The target was an MmcQ/YjbR family DNA-binding protein from Eubacteriales.

Target sequence: MNATAKEVMEYCLTKKDAYIEYPFGEIPIVFKVRKKIFAELYPNPEDYKITLKCDMVLADFYREQYPSIVVRGYHCPPVQQPYRNTIWIDRINKEILFDMIDHSFLQVIKSLPKREQIDFSEYL

Starting minibinder: SSAELTPEEEKVFRVLPKVLRRLGLFEVLRKKARKQPGDVTEILKETLREIIREAVRKGKDTPEEVVEIVKQEL

The two are predicted to dock like this:
């Protein structure tokens, strides 16, 4: 696993109550909070990618700003793809990548019942 | 190219999603965009570009400062 992917995994795990699953063996590595996915890491050698949730308009904006680096998510059903970005993690500024992870985590937290969102007030 | 952000624009863009999300301002901007003729998604993207350009022009890049720029668009 390359250094960037290791840093990304560590960053995802800094999120409160985040945990890892391996639903298909080694790939993808799935990061969840409260049973919902907020990141999917594809650790293929020399082609490391992450798929993240994103507001549809912001997702399109990211794709326009970072062409060939940020693309529409394609690891999910077509109806979900406008709300997903897939990013080549070695080709983008880490601060931007971590902002996208933060946003994905927040999208998931906002989708929880309000009584559960209370536990994540530090992110809201 | 028009798709590439300058370093100054990136700095604003790093705070903008948090500001829009945490304060519910994105939904307010979306409601405003629905009142205009045209594609709501394209209107919102142009609004985000305008916010970024205005913030850079004014030398504003903190969350508190960007909030004030967003409010000017409301």
């Amino acid at each position: 696993m390359n250094a960037t992917a290791k840093e990304v995994m560590e960053y995802c795990l800094t999120k409160k109550d985040a945990y890892i699953e391996y639903p298909f063996g080694e790939i993808p590595i799935v990061f969840k909070v409260r049973k919902k996915i907020f990141a999917e890491l594809y650790p293929n050698p020399e082609d490391y990618k992450i798929t993240l949730k994103c507001d549809m308009v912001l997702a399109d904006f990211y794709r326009e700003q970072y062409p060939s680096i940020v693309v529409r998510g394609y690891h999910c059903p077509p109806v979900q793809q406008p709300y997903r970005n897939t990013i080549w993690i070695d080709r983008i500024n880490k601060e931007i990548l971590f902002d996208m992870i933060d946003h994905s985590f927040l999208q998931v937290i906002k989708s929880l019942p309000k009584r559960e969102q209370i536990d994540f007030s530090e992110y809201l | 190219s028009s798709a590439e952000l300058t370093p100054e624009e990136e700095k604003v863009f790093r705070v903008l999603p948090k500001v829009l999300r945490r304060l519910g301002l994105f939904e307010v901007l979306r409601k405003k965009a629905r009142k205009q003729p045209g594609d709501v998604t394209e209107i919102l993207k142009e609004t985000l570009r305008e916010i970024i350009r205005e913030a850079v022009r004014k030398g504003k890049d903190t969350p508190e400062e960007v909030v004030e720029i967003v409010k000017q668009e409301l």

All structures and changes in binding described here were predicted, not measured.

In the first round, the mutation K18->E undermined the predicted interaction. K18, in the binder's first helix, had only grazed the target's D102, and with glutamate there the complex could not be modelled reliably. Placing a negative charge near that aspartate probably caused repulsion.

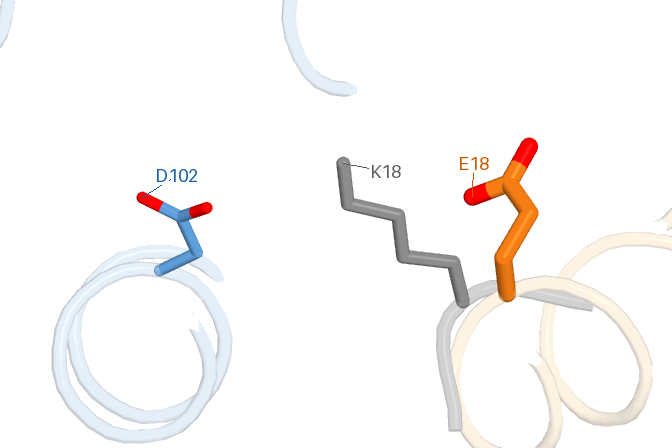
K18->E near the target's D102, with the old side chain in gray, the new one in orange and the target in blue. Dashes in these pictures mark polar contacts in a single prediction; some don't hold up in repeat predictions, and the text doesn't count them.

Following F13->V, the binder was expected to hold the target about as tightly as the starting design, which remained the current lead. Valine at this first-helix position still rested against the target's F61 and Y62. The binder's R21 lost its hydrogen bond to target Q107, and its R49 stopped touching F61, at no evident net cost.

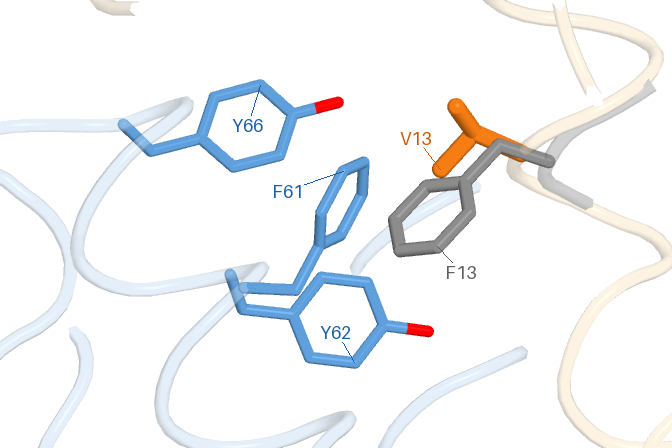
F13->V beside the target's F61, Y62 and Y66.

The R49->N variant was predicted to lower affinity. From the binder's third helix, R49 had lain against the target's F61 and formed a salt bridge with its E64. No dependable binding arrangement emerged for the variant, plausibly because short, neutral asparagine offers neither the reach nor the charge of arginine.

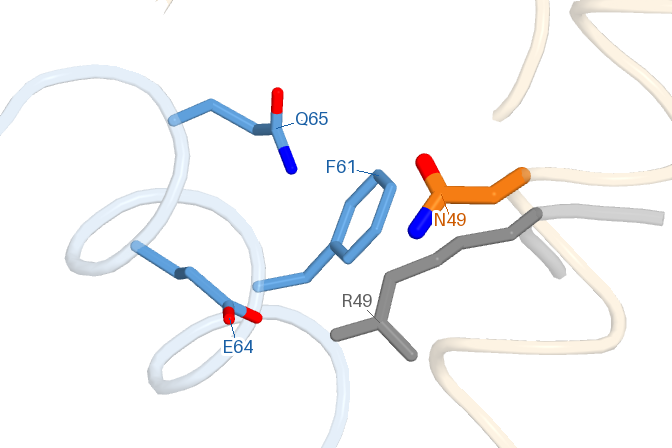
R49->N with target residues F61, E64 and Q65.

Relative to the current lead, F13->K seemed to strongly disfavor complex formation in the model. The variant could not be placed on the target with confidence. Lysine would bring a charge to where phenylalanine had met the target's aromatic F61 and Y62, and shielding that charge from water was probably costly.

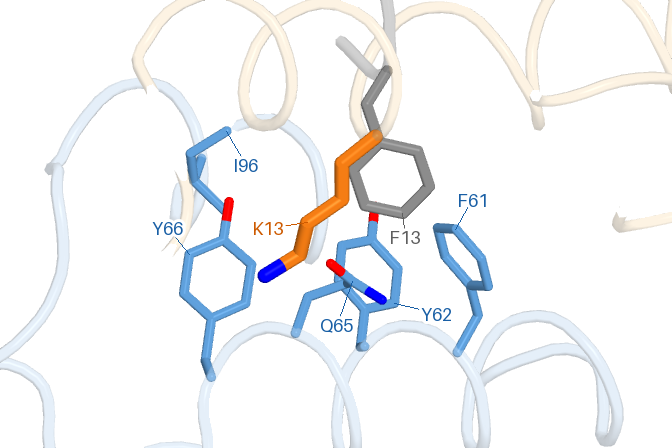
F13->K laid onto the earlier design's pose, among the target's F61, Y62, Q65, Y66 and I96.

R22->W left the binder's predicted grip on the target about the same. R22, in the first helix, had only brushed the target's L124, and tryptophan found no lasting partner. A large hydrophobic ring presumably adds little without a surface to settle on, and the mutation was not kept.

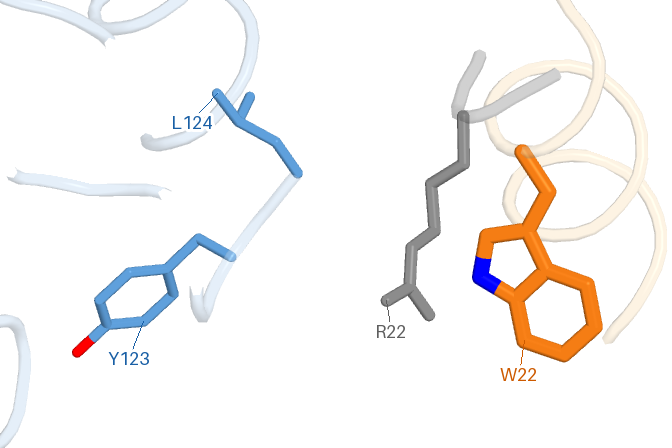
R22->W near the target's Y123 and L124.

Following A3->K, the modelled complex showed essentially unchanged binding, so the current lead stood. Position 3 lies in the binder's N-terminal loop, where alanine and lysine alike made only glancing contact with the target's Q65.

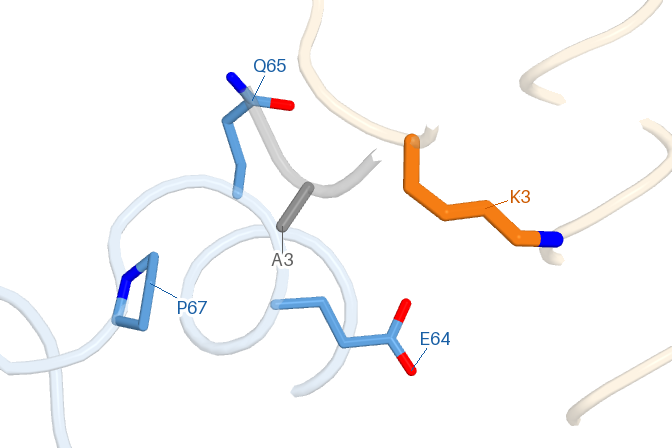
A3->K alongside the target's E64, Q65 and P67.

With K45->L, the computed interaction was weakened. K45, in the binder's third helix, had rested against the target's D60, F61 and E64, forming salt bridges with both acids. The leucine variant gave no trustworthy model of the complex, suggesting that a greasy side chain could not replace those charge pairs.

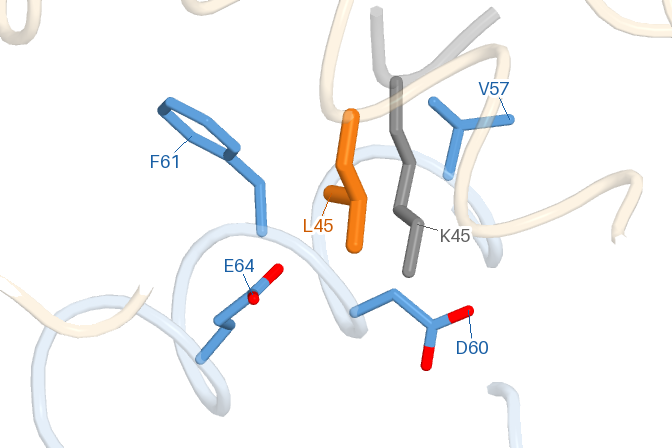
K45->L with the target's V57, D60, F61 and E64.

Following A3->D, the binder was expected to bind less tightly. Alanine's light touch on target Q65 gave way to a complex with no well-defined arrangement. Since lysine had been tolerated here, the sign of the charge may have mattered, with aspartate repelled by the target's nearby E64.

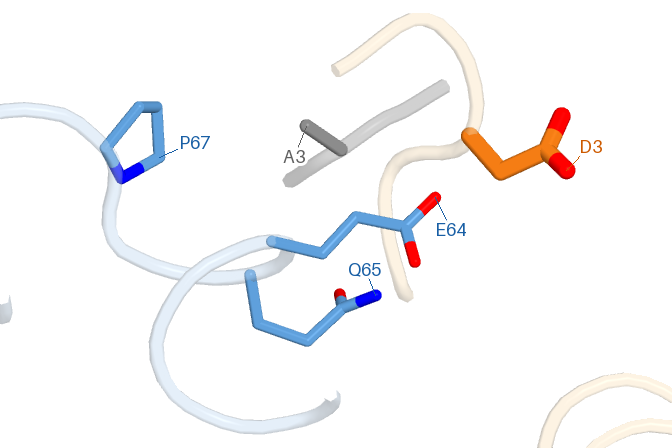
A3->D alongside the target's E64, Q65 and P67.

The E4->I variant was predicted to enhance affinity greatly, and it became the current lead. E4, in the binder's N-terminal loop, had only skimmed the target's Q65, and isoleucine made no consistent contact, so the contacts did not explain the gain. Removing a negative charge near an acidic target surface may have helped.

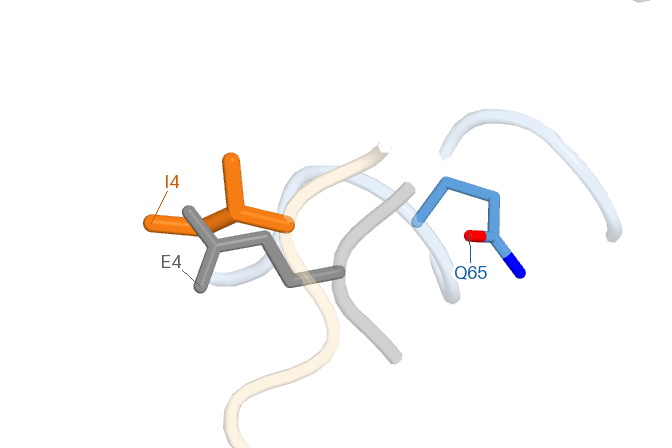
E4->I near the target's Q65.

Relative to the current lead, now carrying I4, L5->E seemed to disfavor the modelled complex. L5, in the same loop, had leaned on the target's Q65, whereas glutamate held on to nothing. The binder's I4 picked up contact with target F61 and a backbone hydrogen bond to Q65, but these apparently did not make up for losing leucine.

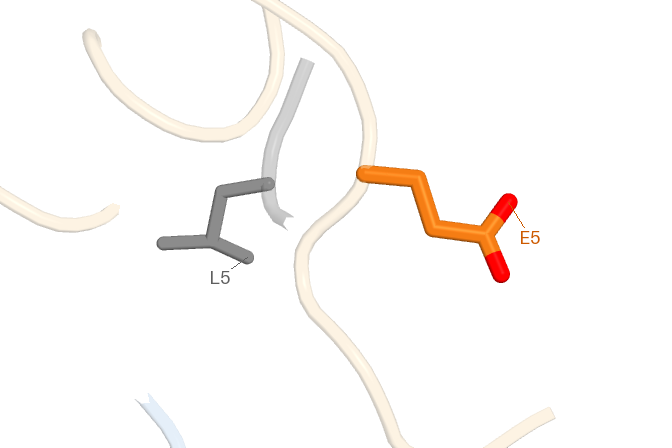
L5->E, with the old binder laid onto the new pose and no target residue close enough to be drawn.

F13->I made the binder far less sticky toward the target in the prediction. Isoleucine kept the contacts with target F61 and Y62 and added Q65, while the binder's L5 reached target Y66 and its R49 left F61. Valine had also cost that R49 contact and was tolerated, albeit before E4->I, so the contacts left the drop unexplained. Hydrophobicity alone did not seem to be enough here.

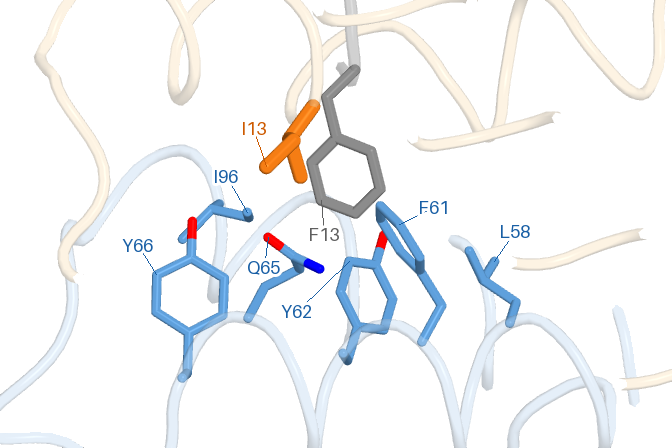
F13->I among the target's L58, F61, Y62, Q65, Y66 and I96.

Following L5->H, the complex showed impaired predicted binding. Histidine kept leucine's contact with target Q65, hydrogen-bonded to its backbone and also touched Y66. The binder shifted, bringing its E10, F13 and F26 against the target's N93, Q65 and L58, respectively. Those additions did not account for the loss, though both replacements at position 5 hinted that a nonpolar side chain suited it better.

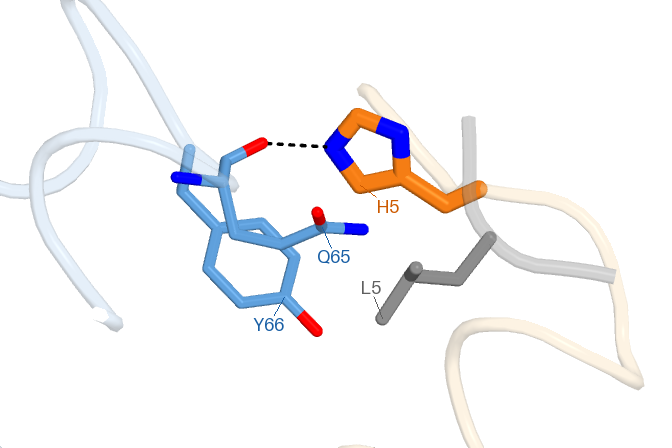
L5->H with the target's Q65 and Y66, the old binder laid onto the new pose.

R14->Y severely undermined the computed interaction. From the binder's first helix, R14 had stretched across the target's E95, I96 and D99, forming a salt bridge with D99. With tyrosine, the binder's placement became uncertain. A rigid, neutral ring was probably a poor substitute for a flexible, positive side chain on this acidic patch.

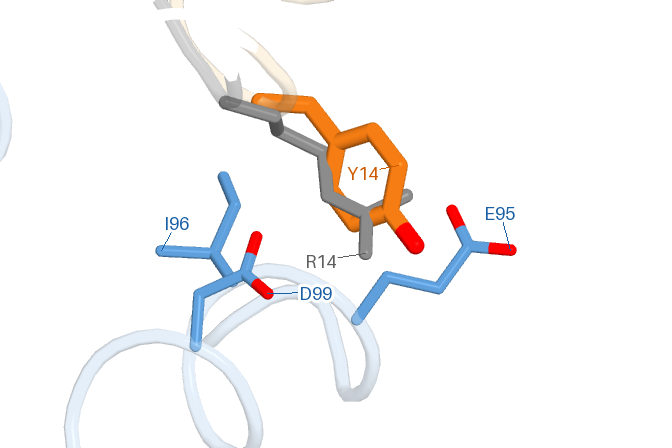
R14->Y with the target's E95, I96 and D99.

After F26->K, the binder was expected to hold the target less tightly. F26, in the binder's second helix, had covered the target's V57, whereas lysine formed a salt bridge with target D55. That charge pair was apparently worth less than the hydrophobic contact it replaced.

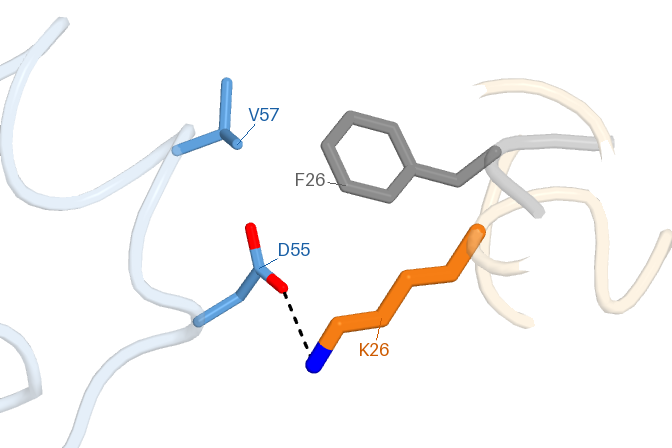
F26->K beside the target's D55 and V57.

The F26->S variant was predicted to reduce affinity. Small, polar serine gave up the contact with target V57 and found no stable replacement. Together with the lysine result, this suggested that position 26 benefited from nonpolar bulk.

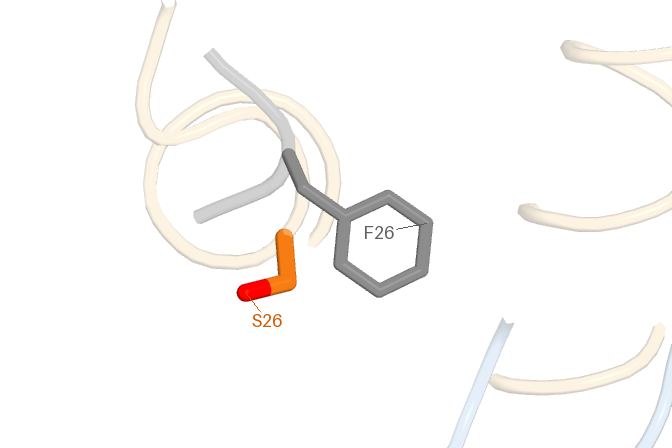
F26->S, with the old binder laid onto the new pose and no target residue near enough to be shown.

Compared with the current lead, T41->Y appeared to strongly disfavor complex formation in the model. T41, in the binder's third helix, had sat against target D60. Tyrosine kept that contact, added a hydrogen bond to D60 and reached the target's M56 and V57. The binder's R21 also gained contact with target Q107, and its E42 no longer lay near the like-charged D60. These seemingly helpful changes did not explain the outcome, though fitting in the large ring may have strained the interface.

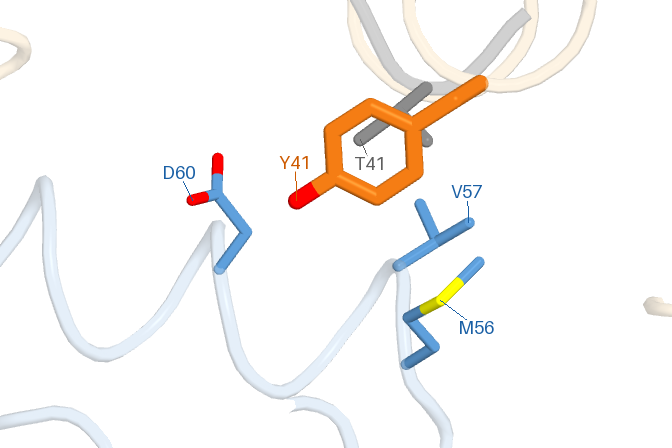
T41->Y with the target's M56, V57 and D60.

P17->Q rendered the binder far stickier in the prediction, and it joined E4->I in the current lead. Glutamine lay against the target's L58 just as proline had, and the binder's L5 gained contact with target F61. Position 17 sits within the first helix, where proline cannot donate a backbone hydrogen bond, so the benefit may have come from a more regular helix.

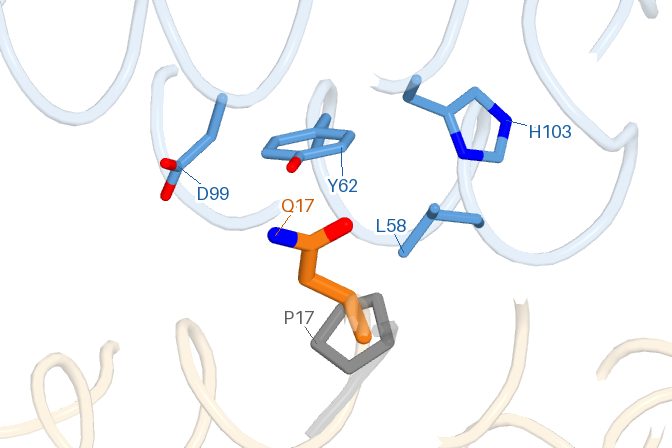
P17->Q among the target's L58, Y62, D99 and H103.

Following R21->G, the modelled complex showed improved binding, and the mutation was kept. R21, in the binder's first helix, had hydrogen-bonded to target H103 and touched both H103 and L106. Glycine retained only the backbone hydrogen bond to target K110, while the binder's R22 gained one of its own to K110 and its F26 lost contact with target V57. Dropping a long, positive side chain may have let the backbone settle better against that lysine.

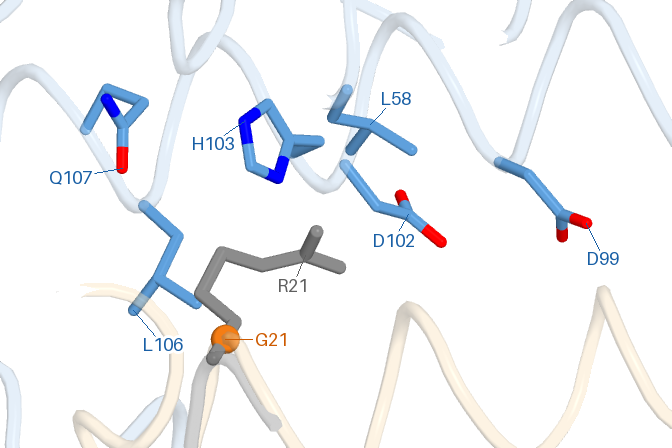
R21->G with the target's L58, D99, D102, H103, L106 and Q107.

The best design overall carried E4->I + P17->Q + R21->G. It was predicted to bind far better than the start, with a confidently modelled interface.

Final minibinder: SSAILTPEEEKVFRVLQKVLGRLGLFEVLRKKARKQPGDVTEILKETLREIIREAVRKGKDTPEEVVEIVKQEL

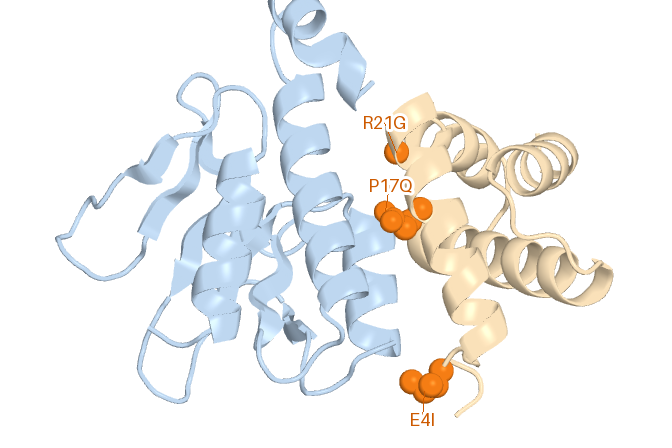
The final complex, with the target in pale blue, the binder in pale orange and the side chains that differ from the start as orange spheres.

For this target, the predictions favored a hydrophobic center flanked by positive charge. The binder's L5, F13, L48 and I52 gathered around the target's F61, while its F26 and L44 met target L58 and V57. Among the residues tried, leucine did best at position 5 and phenylalanine at 26, and position 13 accepted phenylalanine or valine but not isoleucine or lysine. Around that center, long, basic side chains were preferred at binder positions 14, 18, 45 and 49, where they paired with the target's E95, D99, D60 and E64.

The predictions also favored isoleucine over glutamate at binder position 4, glutamine over proline at 17, and glycine at 21, where the backbone met the target's K110. They argued against acidic residues at positions 3, 4, 5 and 18, against giving up the salt bridges, and against a bulky ring at 41. Extra contacts alone were no guarantee of tighter predicted binding.